Interviewer: The target is a tail protein from a viral metagenome, possibly just one domain: MKDFINAIAMLWRRQRYVSLTGSGIICKTPGYLVYAHMIGTFAETSTVAVHDGENSNEEKIVDLKAYYSGADHFVPSLPVPFQRGLYAGFGATATSFTAVIITRRE

The starting minibinder is: GRSLDLVYFRQAPDGTVTAYVYLVDEDDESPVAIFSIVYPSTEAFLNTSDADARRALRNAGVDLSDRDFRKFLEALREVEELLRNQ

Structure prediction before any mutation:
């Protein structure tokens, strides 16, 4: 028996992984956010905020928060659309962020 | 009008496969609707004919153009191949 929790097939595109070690743009075009995680550092609270757009002033999709060098994950039940782009804003002490996205058309 | 933007498949631990059909506004690509098709087992999913797929979409209330239906089928067969190879 095949045990396959998630399979992604865009009619035109496959899933992509994007990893950041600081604040930055994940994607400049519309798409879908399938999964994200962050890793914090030290004995501090670490955060990453994810925005629909190209900077931290645009609409926030989700906040990730990790405690004491832990991690946090965003695992939505279904891919979450973003209409302008995807941006991750690192708070103090956040070490890394990874997103799995599906881009729309080209 | 409405156009097909994404078909997203999930396989549950019990073997159920669900296809989520995302439609957008053709002009501005804004999300309009998400429809679902549930296959009660992975075997049922893997054995879906083209006619079965068309019927399932219509039963879910999704009436795709011929072009978009061909895109739906392409996605369907790609996922079936992935599942067979695991």
């Amino acid at each position: 028996m095949k045990d396959f929790i998630n399979a992604i097939a865009m009619l035109w595109r496959r899933q992509r992984y994007v990893s950041l070690t600081g604040s930055g743009i994940i994607c400049k075009t519309p798409g879908y956010l399938v999964y994200a995680h962050m890793i914090g550092t030290f004995a501090e609270t670490s955060t990453v905020a994810v925005h629909d757009g190209e900077n931290s002033n645009e609409e926030k999709i989700v906040d990730l928060k990790a405690y004491y060098s832990g991690a946090d994950h965003f695992v939505p039940s279904l891919p979450v659309p973003f209409q302008r782009g995807l941006y991750a804003g690192f708070g103090a002490t956040a070490t890394s962020f990874t997103a799995v996205i599906i881009t729309r058309r080209e | 009008g409405r156009s097909l933007d994404l078909v997203y498949f999930r396989q549950a631990p019990d073997g159920t496969v669900t296809a989520y059909v995302y439609l957008v506004d053709e002009d501005d690509e804004s999300p309009v609707a998400i429809f679902s098709i549930v296959y009660p087992s992975t075997e049922a999913f893997l054995n879906t004919s083209d006619a079965d797929a068309r019927r399932a979409l219509r039963n879910a209330g999704v009436d795709l153009s011929d072009r978009d239906f061909r895109k739906f089928l392409e996605a369907l067969r790609e996922v079936e191949e992935l599942l067979r190879n695991q």

Designer: All structures and binding effects here are model predictions, not experimental findings.

Interviewer: The first step is L6V+E74Q. The binder's L6, in strand 1, packs against target M10, Y32 and I102; E74, in helix 3, grazes target L11. What would you expect?

Designer: Much weaker predicted binding, with no reliable pose. Valine may be too short for that hydrophobic patch, though E74Q could contribute.

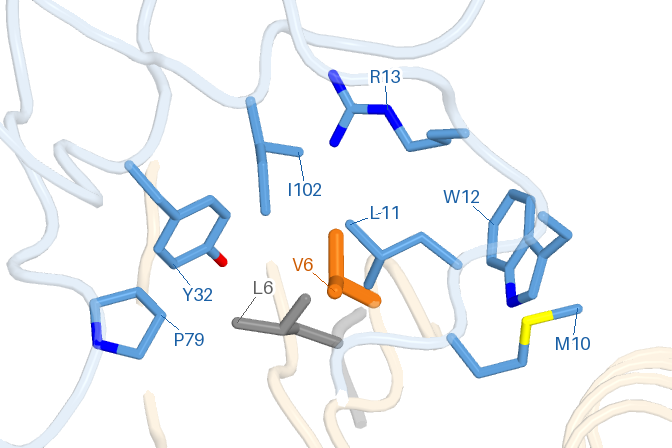
L6V near target M10, Y32 and I102, with the old side chain gray, the new one orange and target residues blue. In every panel, a dashed line is a polar contact in that particular model; the text counts only contacts that most of the models share.

Interviewer: Next is Y20H+Y22R, in strand 2. Y20 rests on target L78; Y22 packs against target Y32 and hydrogen-bonds to the target's P79 backbone. Where does this land?

Designer: Far below the incumbent, still the starting design, with no dependable predicted pose. More polar side chains probably suit this greasy surface poorly.

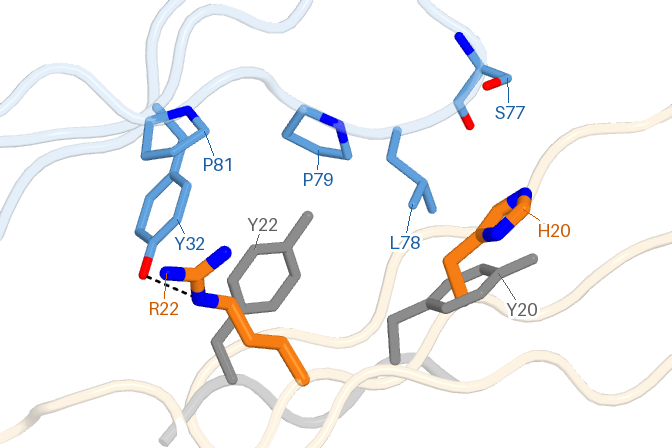
Y20H+Y22R near target Y32, L78 and P79.

Interviewer: In R10K+S30R, strand 1's R10 hydrogen-bonds to the target's S77 backbone, and loop residue S30 brushes target Q83. Does predicted binding strengthen or weaken?

Designer: It strengthens, making this the incumbent. K10 keeps the hydrogen bond and adds packing against target F4, while R30 still only brushes Q83. Binder V79 reaches target I8, though F9 loses a backbone bond to target A7. The slimmer lysine may fit better, but neither replacement is isolated.

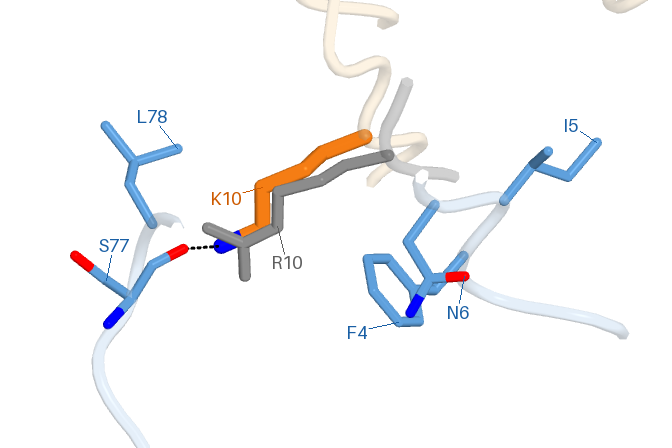
R10K near target F4 and S77.

Interviewer: V7H+F9M+E29Q replaces light contacts: strand residues V7 and F9 around target A9, and loop residue E29 at target R104. Tighter or looser?

Designer: Far looser, as predicted, without a credible pose. Such faint contacts don't explain it; perhaps the strand itself is disturbed.

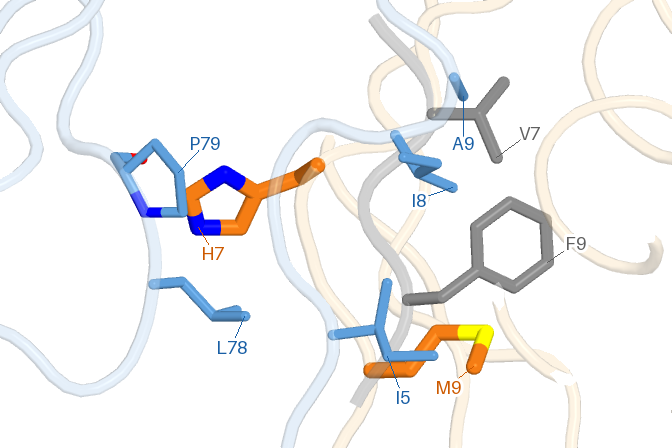
V7H and F9M overlaid on the earlier pose, near target I8 and A9.

Interviewer: Consider D5F+V7W, in strand 1. D5 forms salt bridges with target R13 and R104 and hydrogen-bonds to target Y32; V7 skims target A9 and M10. Is binding left intact?

Designer: No, it is predicted to suffer badly, and no convincing pose emerges. Phenylalanine cannot pair with arginines as aspartate does, and tryptophan may add crowding.

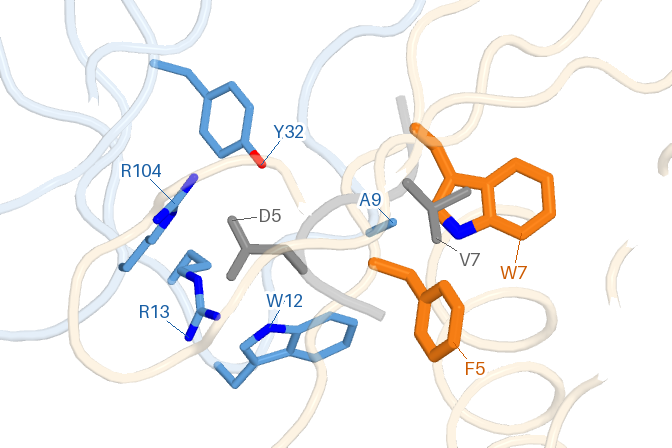
D5F+V7W overlaid on the earlier pose, near target R13, Y32 and R104.

Interviewer: What would you expect from Y22W alone, replacing the tyrosine that touches target Y32 and the P79 backbone?

Designer: Weaker predicted binding. Tryptophan packs against target Y32, L78 and P79 but loses the hydrogen bond. Broader packing apparently cannot repay the missing hydroxyl.

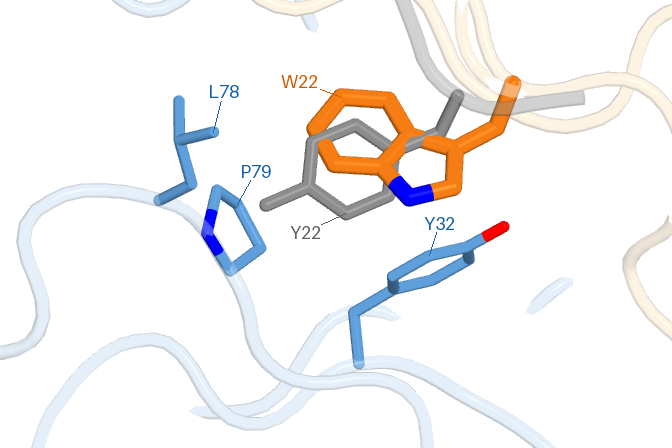
Y22W near target Y32, L78 and P79.

Interviewer: Y22I+E74L replaces that same tyrosine and E74, which now has no lasting target contact. Where does it land?

Designer: Below the incumbent in the predictions. I22 keeps the packing on target Y32 without the hydrogen bond. L74 reaches target W12 as binder L4 loses it, and binder I34 meets target L78. Again the hydroxyl may be missed, although E74L complicates the reading.

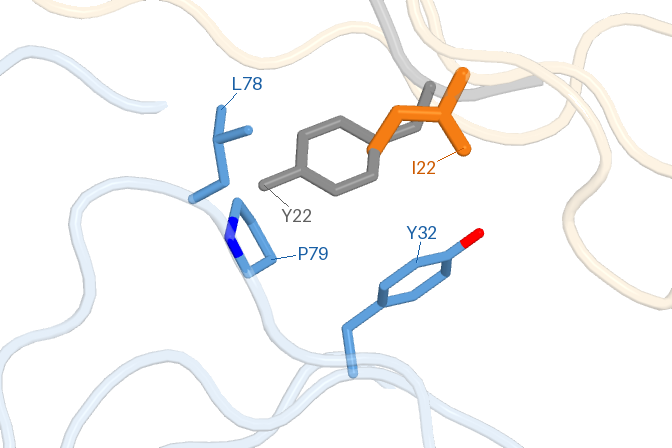
Y22I near target Y32 and P79.

Interviewer: Does Y22H, at that same contact with target Y32 and P79, strengthen or weaken binding?

Designer: It is predicted to weaken it greatly, leaving no trustworthy pose. Histidine is probably too short for tyrosine's hydrogen bond and too polar to pack like tryptophan or isoleucine.

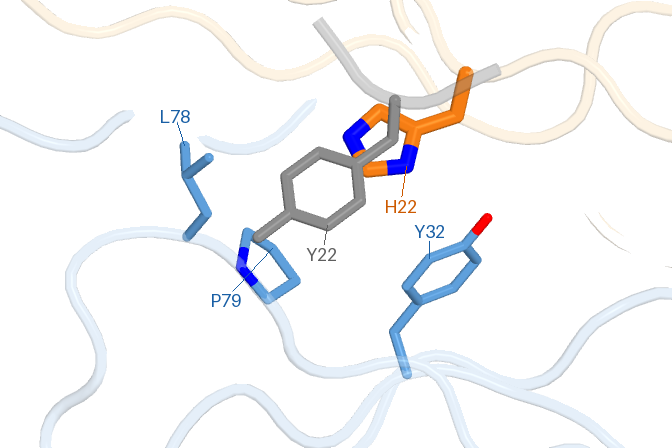
Y22H near target Y32 and P79.

Interviewer: D5F+A75M+Q86L replaces the aspartate paired with target R13 and R104, plus helix residue A75 and terminal Q86, neither in steady contact. Tighter or looser?

Designer: Much looser, by prediction, with no settled pose. Both D5F variants fail this way, which points to the lost carboxylate, though neither isolates it.

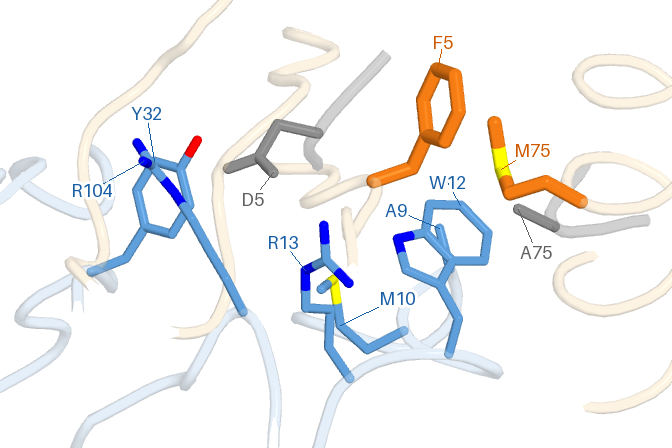
D5F and A75M overlaid on the earlier pose, near target A9, R13 and R104.

Interviewer: In D63E+K71E+Q86S, helix 3's K71 lies against target W12, while loop residues D63 and Q86 make no regular contact. Does binding stay intact?

Designer: Yes, and it is predicted to improve, so this becomes the incumbent. E71 forms a salt bridge with target R105; E63 and S86 remain uninvolved. Binder L4 leaves target W12 for a backbone bond to R105, and D5 switches from target R13 to R14. Reversing the charge near an arginine is the likeliest cause, though not isolated.

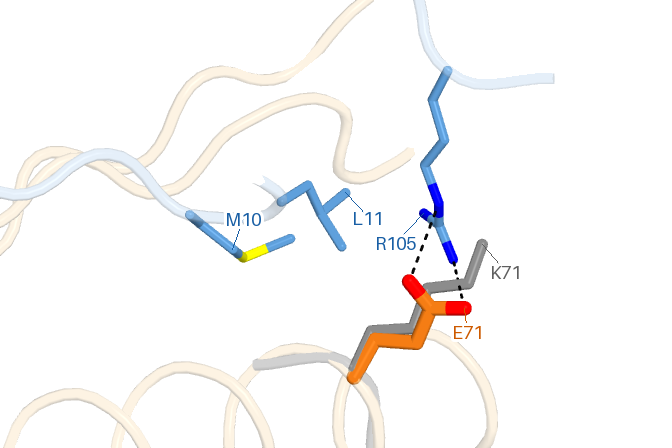
K71E near target L11 and R105, with the old binder overlaid on the new pose.

Interviewer: Now F9K+R30K+D68A. F9 pairs backbone to backbone with target I8, R30 grazes target Q83, and helix 3's D68 forms a salt bridge with target R105. What would you expect?

Designer: Much weaker predicted binding, in a shifted pose. K30 packs against Q83, but K9 merely skims target A7 and A68 loses the bridge. Losing either the strand pairing or the charge pair could be responsible.

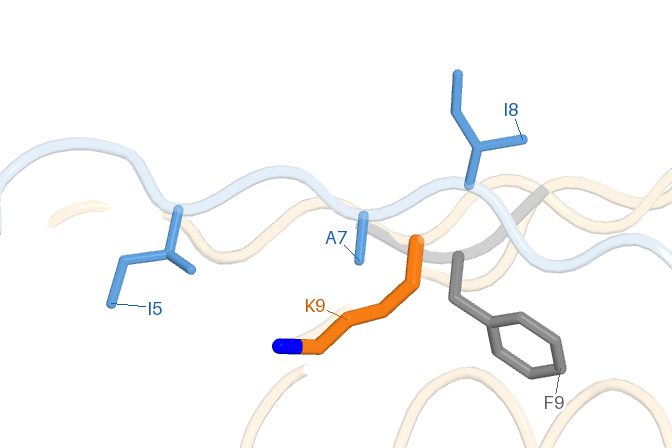
F9K near target A7 and I8.

Interviewer: Where does L4G+F9L+A75I land? Strand 1's L4 and F9 make backbone bonds to target R105 and I8 respectively, and A75 has no stable contact.

Designer: Far below the incumbent, with no reliable predicted pose. Backbone bonds need no particular side chain, but flexible glycine may loosen the strand that presents them. The other replacements could also matter.

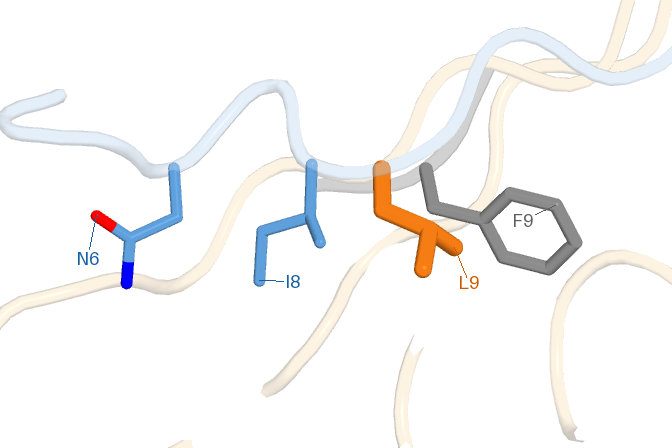
F9L near target N6 and I8.

Interviewer: D68I alone replaces the aspartate bridging to target R105. Stronger or weaker?

Designer: Predicted to be far weaker. I68 loses contact, the pose shifts, and the binder's L4 and D5 lose their bonds to target R105 and R14. Binder E29 gains target R104 and L82 gains target I8, evidently without compensating. The aspartate seems to anchor this whole polar network.

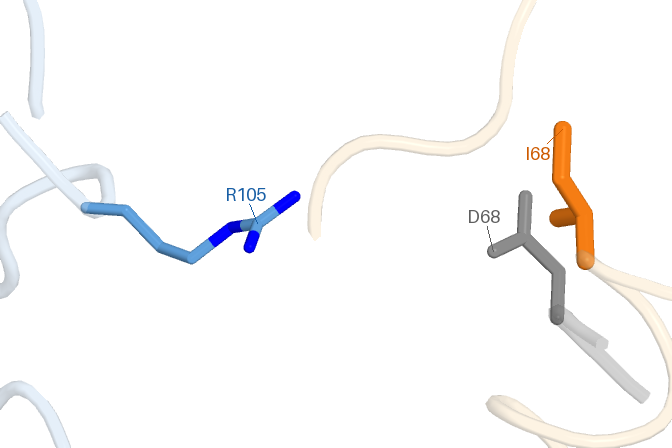
D68I near target R105.

Interviewer: Y8V replaces a strand 1 tyrosine packed against target I8, A9, L78 and P79. Tighter or looser?

Designer: Tighter, as predicted, and it becomes the incumbent. V8 keeps only L78 and P79, and binder P13 loses target F4, so the contacts don't explain the gain. Valine favors strands, and its smaller size may let the backbones settle together.

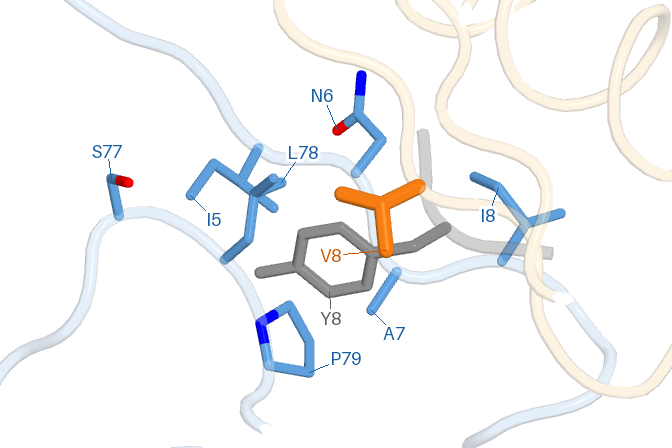
Y8V near target I8, L78 and P79.

Interviewer: Take K10H+P13D+V32L. K10 packs against target I5 and L78 and bonds to the S77 backbone. In the loops, P13 brushes target K2, while V32 packs against target Y32 and P81 and bonds to Q83. Does binding stay intact?

Designer: No, it is predicted to fall sharply. H10 only grazes target I5 and N6. D13 bonds to the target's D3 backbone but puts like charges together. L32 keeps its packing without the Q83 bond, and binder D28 loses target R104. Lysine's lost reach and the repulsion are both plausible causes.

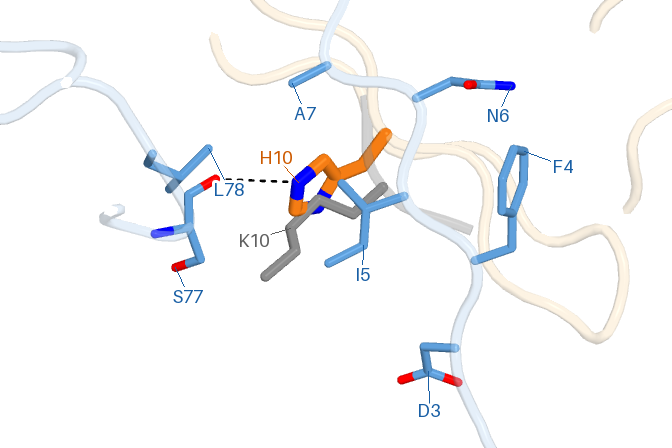
K10H near target I5, S77 and L78.

Interviewer: In Q11L+L64F+D68N, strand 1's Q11 pairs with the target's F4 backbone, loop residue L64 has no steady contact, and D68 bridges to target R105. What would you expect?

Designer: Much weaker predicted binding. L11 loses its pairing and just brushes target D3, while F64 and N68 make no lasting contact. As with D68I, the binder's L4 and D5 lose target R105 and R14, despite new polar contacts elsewhere. Even similarly sized asparagine seems unable to replace the charge, though Q11L may share the blame.

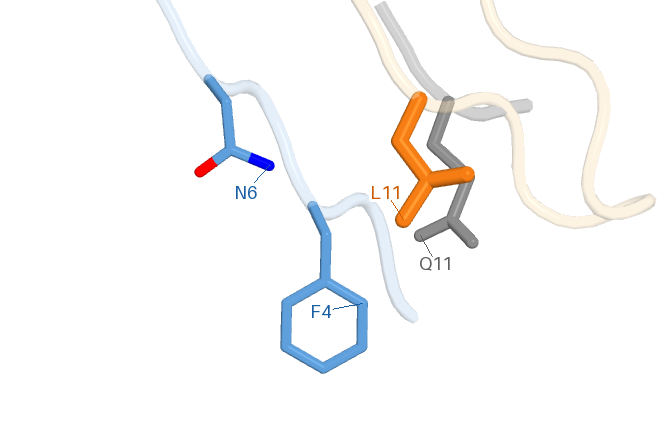
Q11L near target F4 and N6.

Interviewer: Where does A12L land? That strand 1 alanine has no consistent target contact.

Designer: On par in the predictions, so the incumbent stays. L12 packs against target I5 and binder V7 gains a backbone bond to target M10, yet these additions bring no clear benefit.

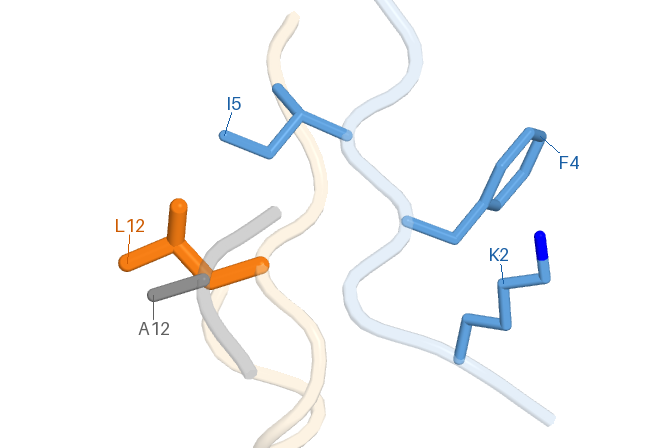
A12L near target F4 and I5.

Interviewer: Which design is best overall?

Designer: The one carrying Y8V+R10K+S30R+D63E+K71E+Q86S, predicted to bind far better than the start, with a confidently modelled interface: GRSLDLVVFKQAPDGTVTAYVYLVDEDDERPVAIFSIVYPSTEAFLNTSDADARRALRNAGVELSDRDFREFLEALREVEELLRNS

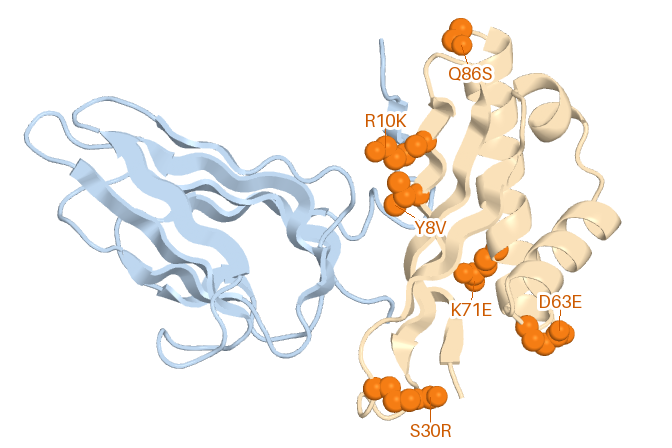
The final complex, with the target pale blue, the binder pale orange and side chains that differ from the start as orange spheres.

Interviewer: What does this target want from a binder?

Designer: The predictions favor a strand that pairs with the target's F4 and N6 backbone through binder Q11 and F9. Along it, they favor leucine at 6 against target Y32 and I102, compact valine at 8 against target L78 and P79, and a long lysine at 10 reaching the target's S77 backbone. Strand 2 does best with tyrosine at 22, which both packs and hydrogen-bonds, beside Y20 on target L78.

They also favor acids facing the target's arginines: binder D5 at R14 and R104, D28 at R104, and D68 and E71 at R105. The evidence is clearest at 8, 22 and 68, where replacements appear alone.

The predictions disfavor neutralizing D5 or D68 and replacing Y22, and, less certainly, glycine at 4, replacing F9, or an acid beside target D3. Extra hydrophobic contact alone is not enough to improve predicted binding.